# A nanobody against bacterial lactoylglutathione lyase

The starting design was a 114-residue nanobody (VHH) modelled against a bacterial lactoylglutathione lyase. All structures and binding effects here are computed predictions and should not be taken as experimental results.

Target sequence: MIHHVSVGTNDVDRARAFYDPLMALLGYRNVRDYPHSLDYGVTDVVFCVETPVNGERASAGNGVHICFEAADRETVREFYRLALKLGGTDEGAPGTRPNYDAHYYGAFVRDPDGNKIEAVTFVAK

Starting nanobody: QVQLVESGGGLVQAEGSLRLSCLVSGDISRVRSMGWYRQAPGKQREFVARITIVDITIYADSVRGRFTISKDNSKKTLYLQMGSLQPEDTAVYYCRLDKYGSYWGQGTQVTVSS

This is the structural model for those sequences.
Amino acid sequence: MIHHVSVGTNDVDRARAFYDPLMALLGYRNVRDYPHSLDYGVTDVVFCVETPVNGERASAGNGVHICFEAADRETVREFYRLALKLGGTDEGAPGTRPNYDAHYYGAFVRDPDGNKIEAVTFVAK
Amino acid sequence: QVQLVESGGGLVQAEGSLRLSCLVSGDISRVRSMGWYRQAPGKQREFVARITIVDITIYADSVRGRFTISKDNSKKTLYLQMGSLQPEDTAVYYCRLDKYGSYWGQGTQVTVSS
């Protein structure tokens, strides 16, 4: 089991404006109060957004994406809508993808730093 | 291990109100959200309402404005206040807890007579 994942940002305040509402929708909160990072989880940190420790610019990895489990299809749809409103870009509208899994329902966006993210549910309906 | 027990269901006339409760026993650390689903006879189970640990709420369109979800963390209890009930709200109502997977209650019957 992966304990946590971190992605980079070049603007923590912009990233906070994007991720705070999306993580709240997914059932997470920022569990630490650090000025240079965002640390989301319920109790333990599971997802971080931070400026690189080495002081160089953050970049998105080609072919990398982070998938979040959403509670239901309504949450996947709201994730996509809200992410686009908050400055993300479209990478795949909410929908089923039967070649993945019969119950798959998911959506893809990029955050303002170019990191690709997904929300998915396997809860039927 | 987590267990969910719903209560508060029953028979009510149209336009009436009911308050459902869901008592959670066990470890609720790492719970992301809690919610209500319902299943009418011969239909698939459908989403009703959900509340996150930071009190973000989501409602199905069919219940928005009539139902209110809330929680009391100190009592480990989830609530659904149902108002302006109609016969189409008749269903078994299930509590769901989202904690790295799903936990479900056994359900409580709500019957709305015309």

Residues are numbered sequentially along each chain, not by an antibody scheme. The binder's CDR2 lay across a helix end and the following loop, with T52, I53, V54, I56 and I58 covering target A24, L25 and G27. From CDR1, R32 rested on target G27, Y28 and V42, hydrogen-bonding to Y28 and the E69 backbone.

Nearby, binder R50 formed a salt bridge with target D72. Framework Y37 hydrogen-bonded to the same aspartate, framework F47 lay against target D72 and E74, and R96 of CDR3 hydrogen-bonded to the target's A71 backbone. Each candidate was made from, and compared with, the best design so far, called the parent sequence.

## CDR1 and the near side of CDR2

V31I was predicted to be about equivalent to the parent sequence. In CDR1, valine only grazed target V42, and the slightly larger isoleucine did the same, so the change was not kept.

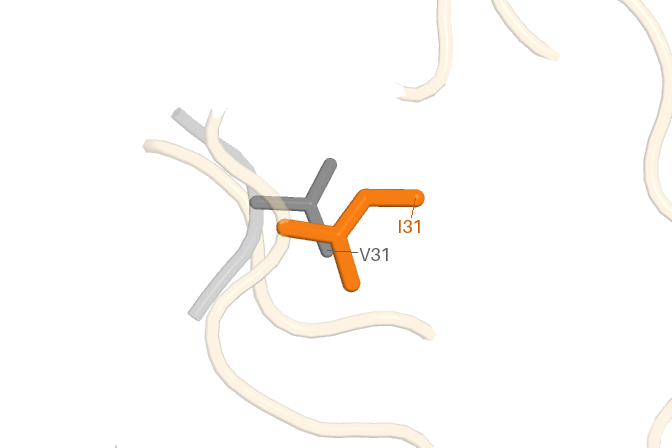
V31I, with the old side chain gray and the new one orange; target residues, blue in the close-ups, are too distant to be drawn here. Each close-up shows one of several predicted models, with close polar atoms joined by dashes; the text follows the consensus of the predictions, so the two can differ.

Next came S33E+T52Q, which hurt predicted binding. Binder S33 had brushed target A71, and T52 had nestled against target L25 and G27. The candidate could not be placed reliably. Longer polar side chains may have crowded these spots, though either change could have been responsible.

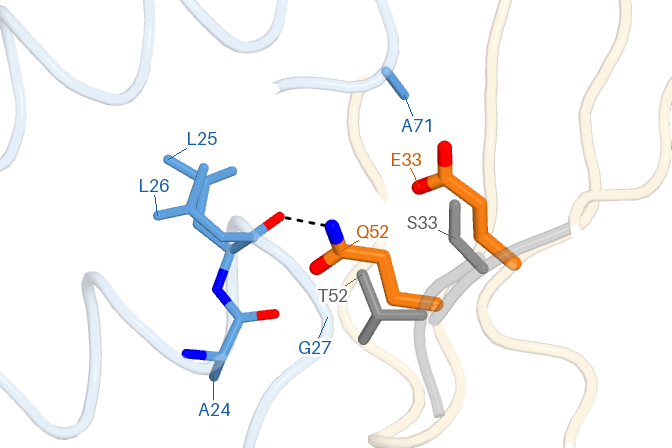
S33E+T52Q with target A24, L25, L26, G27 and A71.

Modelling R50M suggested poorer binding, with no dependable pose. Besides its salt bridge to target D72, this CDR2 arginine had touched A71 and hydrogen-bonded to T75 and the L25 backbone. Methionine is long but uncharged and cannot donate those bonds, which probably explains the loss.

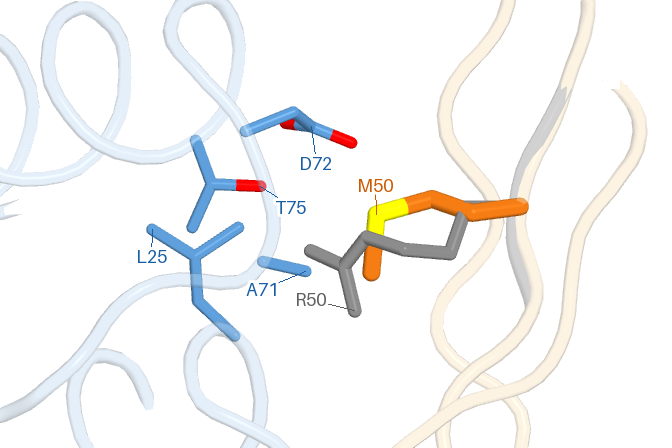
R50M laid onto the parent's pose, with target L25, A71, D72 and T75.

Carrying T52K+I53V, the nanobody was expected to bind more weakly than the parent sequence. Both original residues had rested on target G27, with T52 also meeting L25, and the candidate's position was uncertain. A long, charged lysine may have fitted badly, or valine may have fallen short.

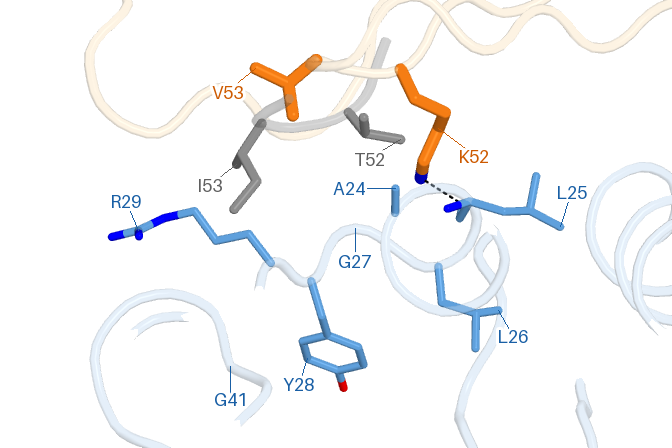
T52K+I53V with target A24, L25, L26, G27, Y28, R29 and G41.

## CDR1 and the rim of the interface

Against the parent sequence, R30L was predicted to be roughly even. The CDR1 arginine had skimmed target V42, T43 and D44, whereas leucine settled more closely on V42 and T43. The closer fit brought no evident advantage, and R30 stayed.

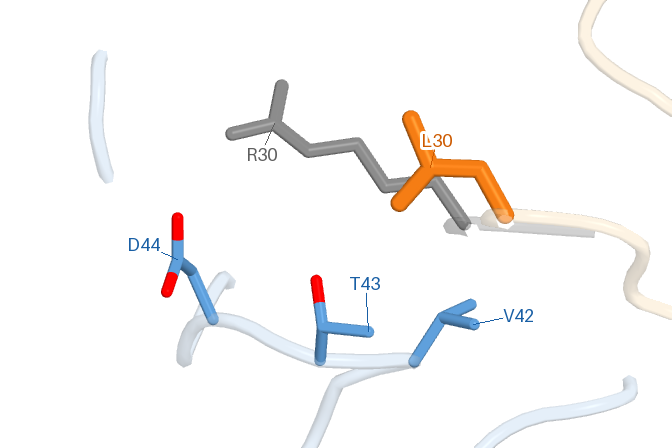
R30L with target V42, T43 and D44.

With R32A, predicted binding suffered and no convincing pose emerged. Arginine had stretched over target G27, Y28 and V42 while hydrogen-bonding to Y28 and the E69 backbone. Alanine has neither the reach nor the donors, so it presumably gave up both roles.

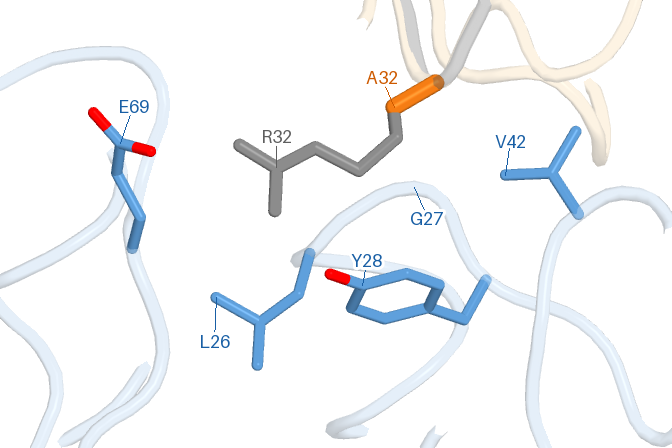
R32A laid onto the parent's pose, with target L26, G27, Y28, V42 and E69.

For D98G, the calculations suggested weaker binding, and the complex was poorly defined. The CDR3 aspartate had made only glancing contact with target A71, which hardly explains the result. Glycine may instead have loosened the loop.

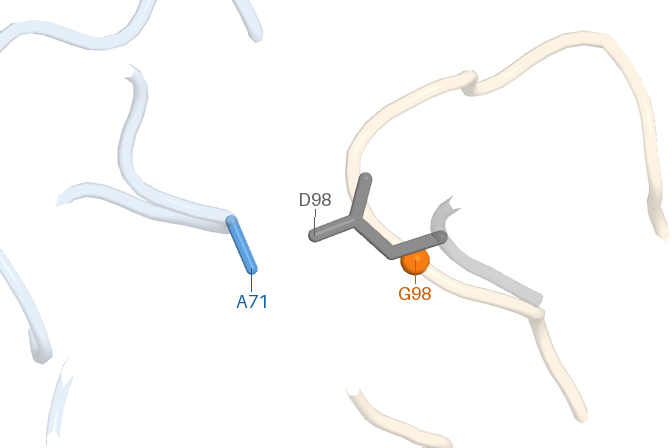
D98G with target A71.

A binder with S29T+I56L was expected to be little different from the parent sequence. Binder S29 had brushed target T43, while threonine made no lasting contact. In CDR2, leucine kept isoleucine's contact with target A24 and added L25. Neither change was carried forward.

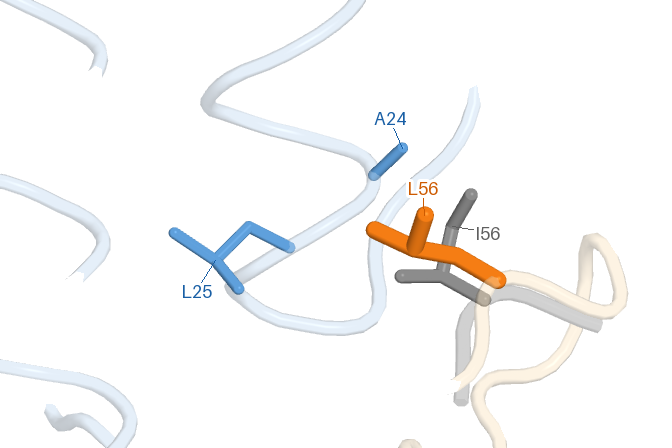
I56L with target A24 and L25.

## The tip of CDR2

V54A was predicted to be better and became the parent sequence. Alanine sat against target A24 as valine had, and binder R32 gained a hydrogen bond to the target's L26 backbone. Removing a side chain that branches next to the backbone may have let the loop settle more comfortably.

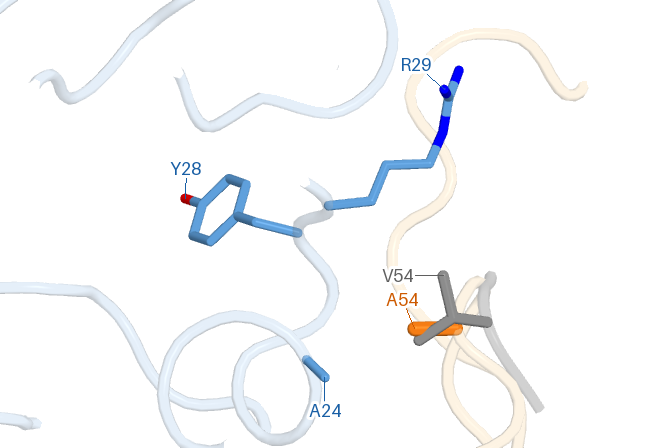
V54A with target A24, Y28 and R29.

Then came I53V, which reduced predicted binding. In the new parent, isoleucine spanned target G27, R29 and V42. Valine, one carbon shorter, kept just a faint contact with G27, and binder R32 lost its bond to the target's L26 backbone. The position seemed to need the extra reach.

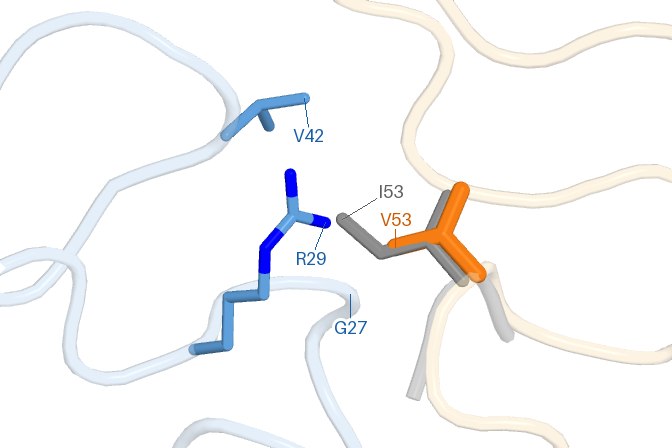
I53V with target G27, R29 and V42.

Modelling I53L pointed to poorer binding. Leucine still met target R29 and V42, but both it and binder T52 lost contact with G27, although binder R50 moved closer against target D72. Leucine and isoleucine are the same size, so shape apparently mattered too. Both replacements weakened the fit against G27, where the lack of a side chain allows close approach.

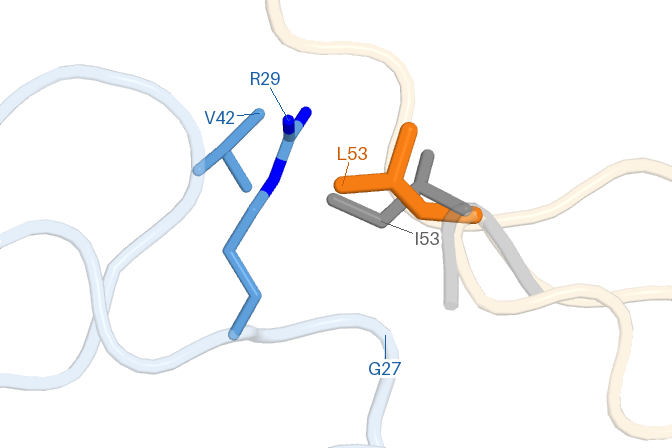
I53L with target G27, R29 and V42.

## Around target G27 and A71

Carrying R32K+T52Y, the nanobody was expected to be a much weaker binder and had no reliable pose. R32 had been bonded to the target's L26 and E69 backbones, and T52 to the A24 backbone while lying against L25 and G27. Lysine lacks arginine's flat, multi-donor head, and tyrosine is far bulkier than threonine. Either could have disrupted the fit.

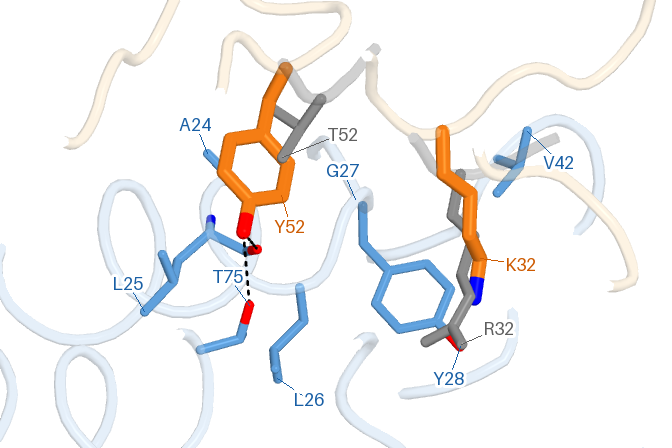
R32K+T52Y with target A24, L25, L26, G27, Y28, V42 and T75.

D98W was predicted to be about level with the parent sequence and was not kept. Aspartate now rested on target A71, and tryptophan spread over E69, A70 and A71. Together with the glycine result, this suggested that having a side chain here mattered more than its charge or size.

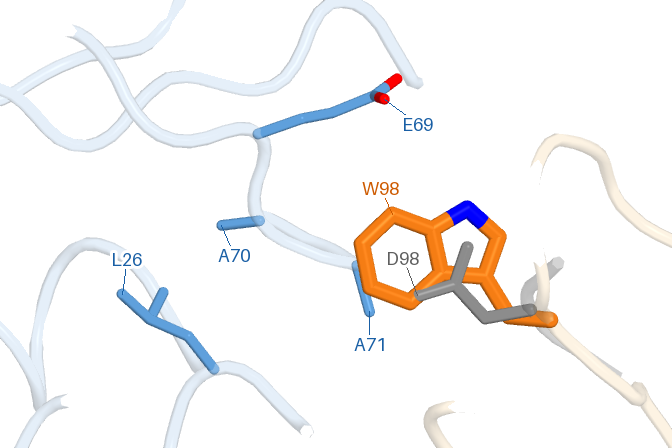
D98W with target L26, E69, A70 and A71.

S33D+D98G did heavy damage to predicted binding, leaving the pose unresolved. Both original residues had been beside target A71, S33 only loosely. D98G had already been unfavorable alone in an earlier parent. An acid at 33 may also have clashed with this acidic part of the target, but that was not isolated.

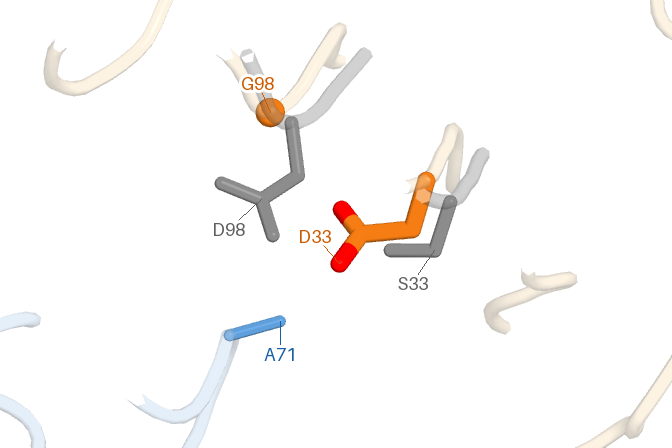
S33D+D98G with target A71.

The calculations for A54M+Y100R suggested better binding, and this candidate became the parent sequence. Methionine kept the contact with target A24 and extended to R29, while neither residue at CDR3 position 100 touched the target consistently. Binder I53 gained contact with target Y28, and R32 lost its bond to the target's L26 backbone. Methionine, like alanine, lacks valine's branching, and it reaches further. Still, an indirect or electrostatic effect of R100 could not be excluded.

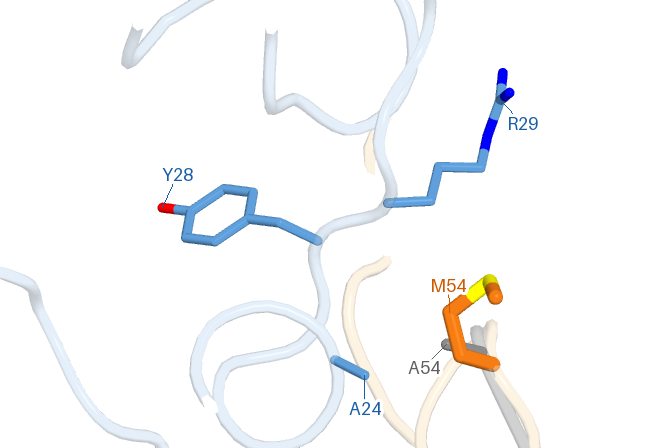
A54M with target A24, Y28 and R29.

## CDR2 along the target helices

With T52W+I58Q, the nanobody was expected to bind far more weakly than the parent sequence, and it could not be positioned with confidence. T52 had fitted against target L25 and G27 and bonded to the A24 backbone, while I58 had covered L25 and T75. Tryptophan may have been too large, or glutamine too polar for the leucine opposite.

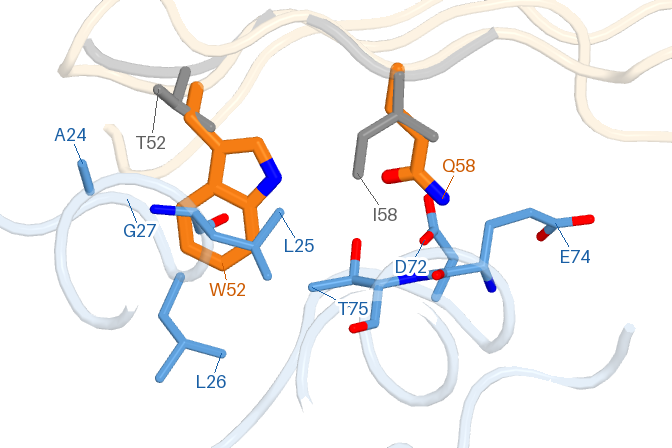
T52W+I58Q laid onto the parent's pose, with target A24, L25, L26, G27, D72, E74 and T75.

R50D was predicted to be much worse, with no trustworthy pose. It put a short acid in place of the arginine paired with target D72. That probably turned attraction into repulsion, as well as removing the hydrogen bonds to target T75 and the L25 backbone.

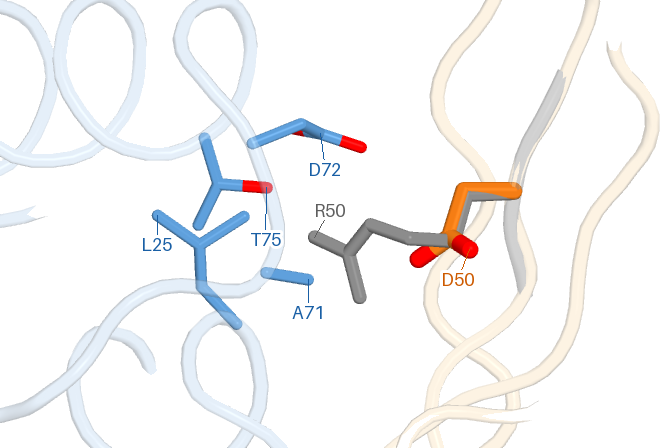
R50D laid onto the parent's pose, with target L25, A71, D72 and T75.

Next was R50K+R96K, which sharply lowered predicted binding and left the complex uncertain. R50 had linked target L25, D72 and T75, and R96 had bonded to the target's A71 backbone. Both positions stayed positive, so charge alone appeared insufficient. Arginine's length and hydrogen-bond geometry probably mattered at one or both.

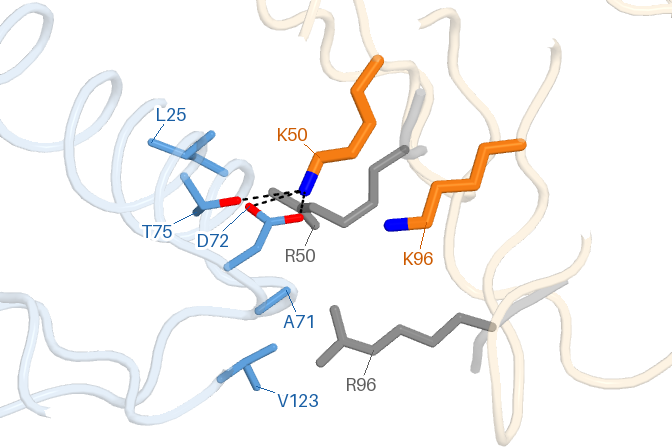
R50K+R96K with target L25, A71, D72, T75 and V123.

Modelling I56Y suggested far better binding, and the change was kept. Isoleucine had touched target A24 and L25. Tyrosine retained those contacts, reached E78 and L82 on the neighboring helix, and hydrogen-bonded to E78. Binder I58 also met target E78, and R32 regained its bond to the L26 backbone, while R50 lost its hold on T75 and I53 on Y28. The earlier leucine had reached only A24 and L25, so bridging the helices with a ring and hydroxyl was the likely benefit.

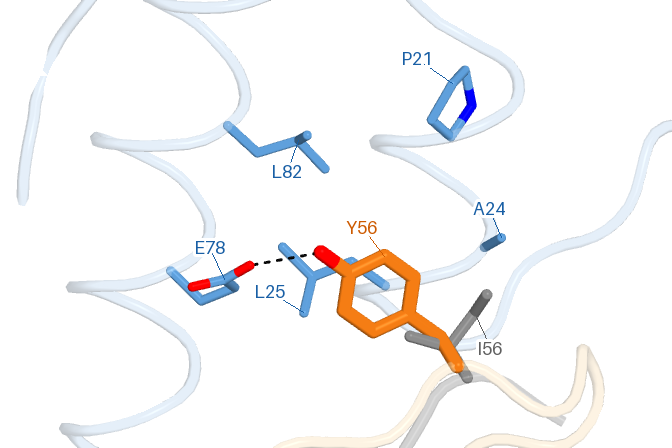
I56Y with target P21, A24, L25, E78 and L82.

## The whole interface

The best design carried V54M+I56Y+Y100R relative to the start. It was predicted to bind far better than the starting nanobody, with a confidently modelled interface.

Final nanobody: QVQLVESGGGLVQAEGSLRLSCLVSGDISRVRSMGWYRQAPGKQREFVARITIMDYTIYADSVRGRFTISKDNSKKTLYLQMGSLQPEDTAVYYCRLDKRGSYWGQGTQVTVSS

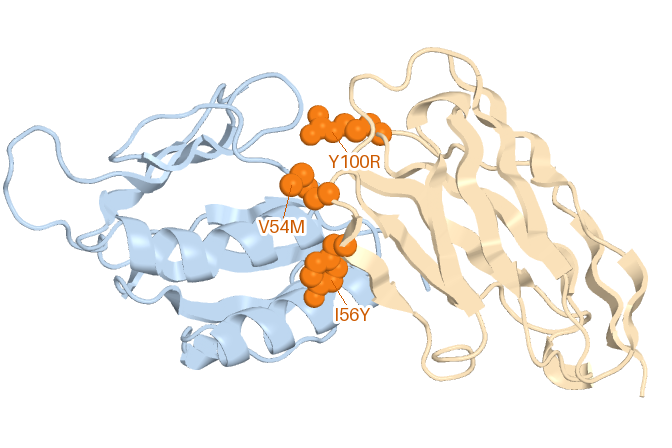
The final complex, with the target pale blue, the binder pale orange and side chains that differ from the start shown as orange spheres.

## What the target wants from a binder

The predictions favored arginine at binder position 32, lying across target G27, Y28 and V42 and donating hydrogen bonds, and at 50, paired with target D72. Binder Y37, F47 and R96 completed the contacts around target A71 and D72, although Y37 and F47 were never varied and R96 changed only alongside R50.

In CDR2, they favored isoleucine at 53 against target G27 and small threonine at 52. Every larger residue at 52 came in a poorer candidate, though always with a second change. Position 54 did better with alanine than valine, and better again with methionine accompanied by R100. The clearest gain came from tyrosine at 56, joining target A24 and L25 to E78 and L82, with I58 alongside as a nonpolar partner for L25.

The predictions argued against replacing R32 or R50, shortening or reshaping I53, and placing glycine at 98, and more tentatively against acids at 33 or glutamine at 58. Extra nonpolar contact at binder positions 30 and 98 left predicted binding about the same, so added surface was not enough by itself.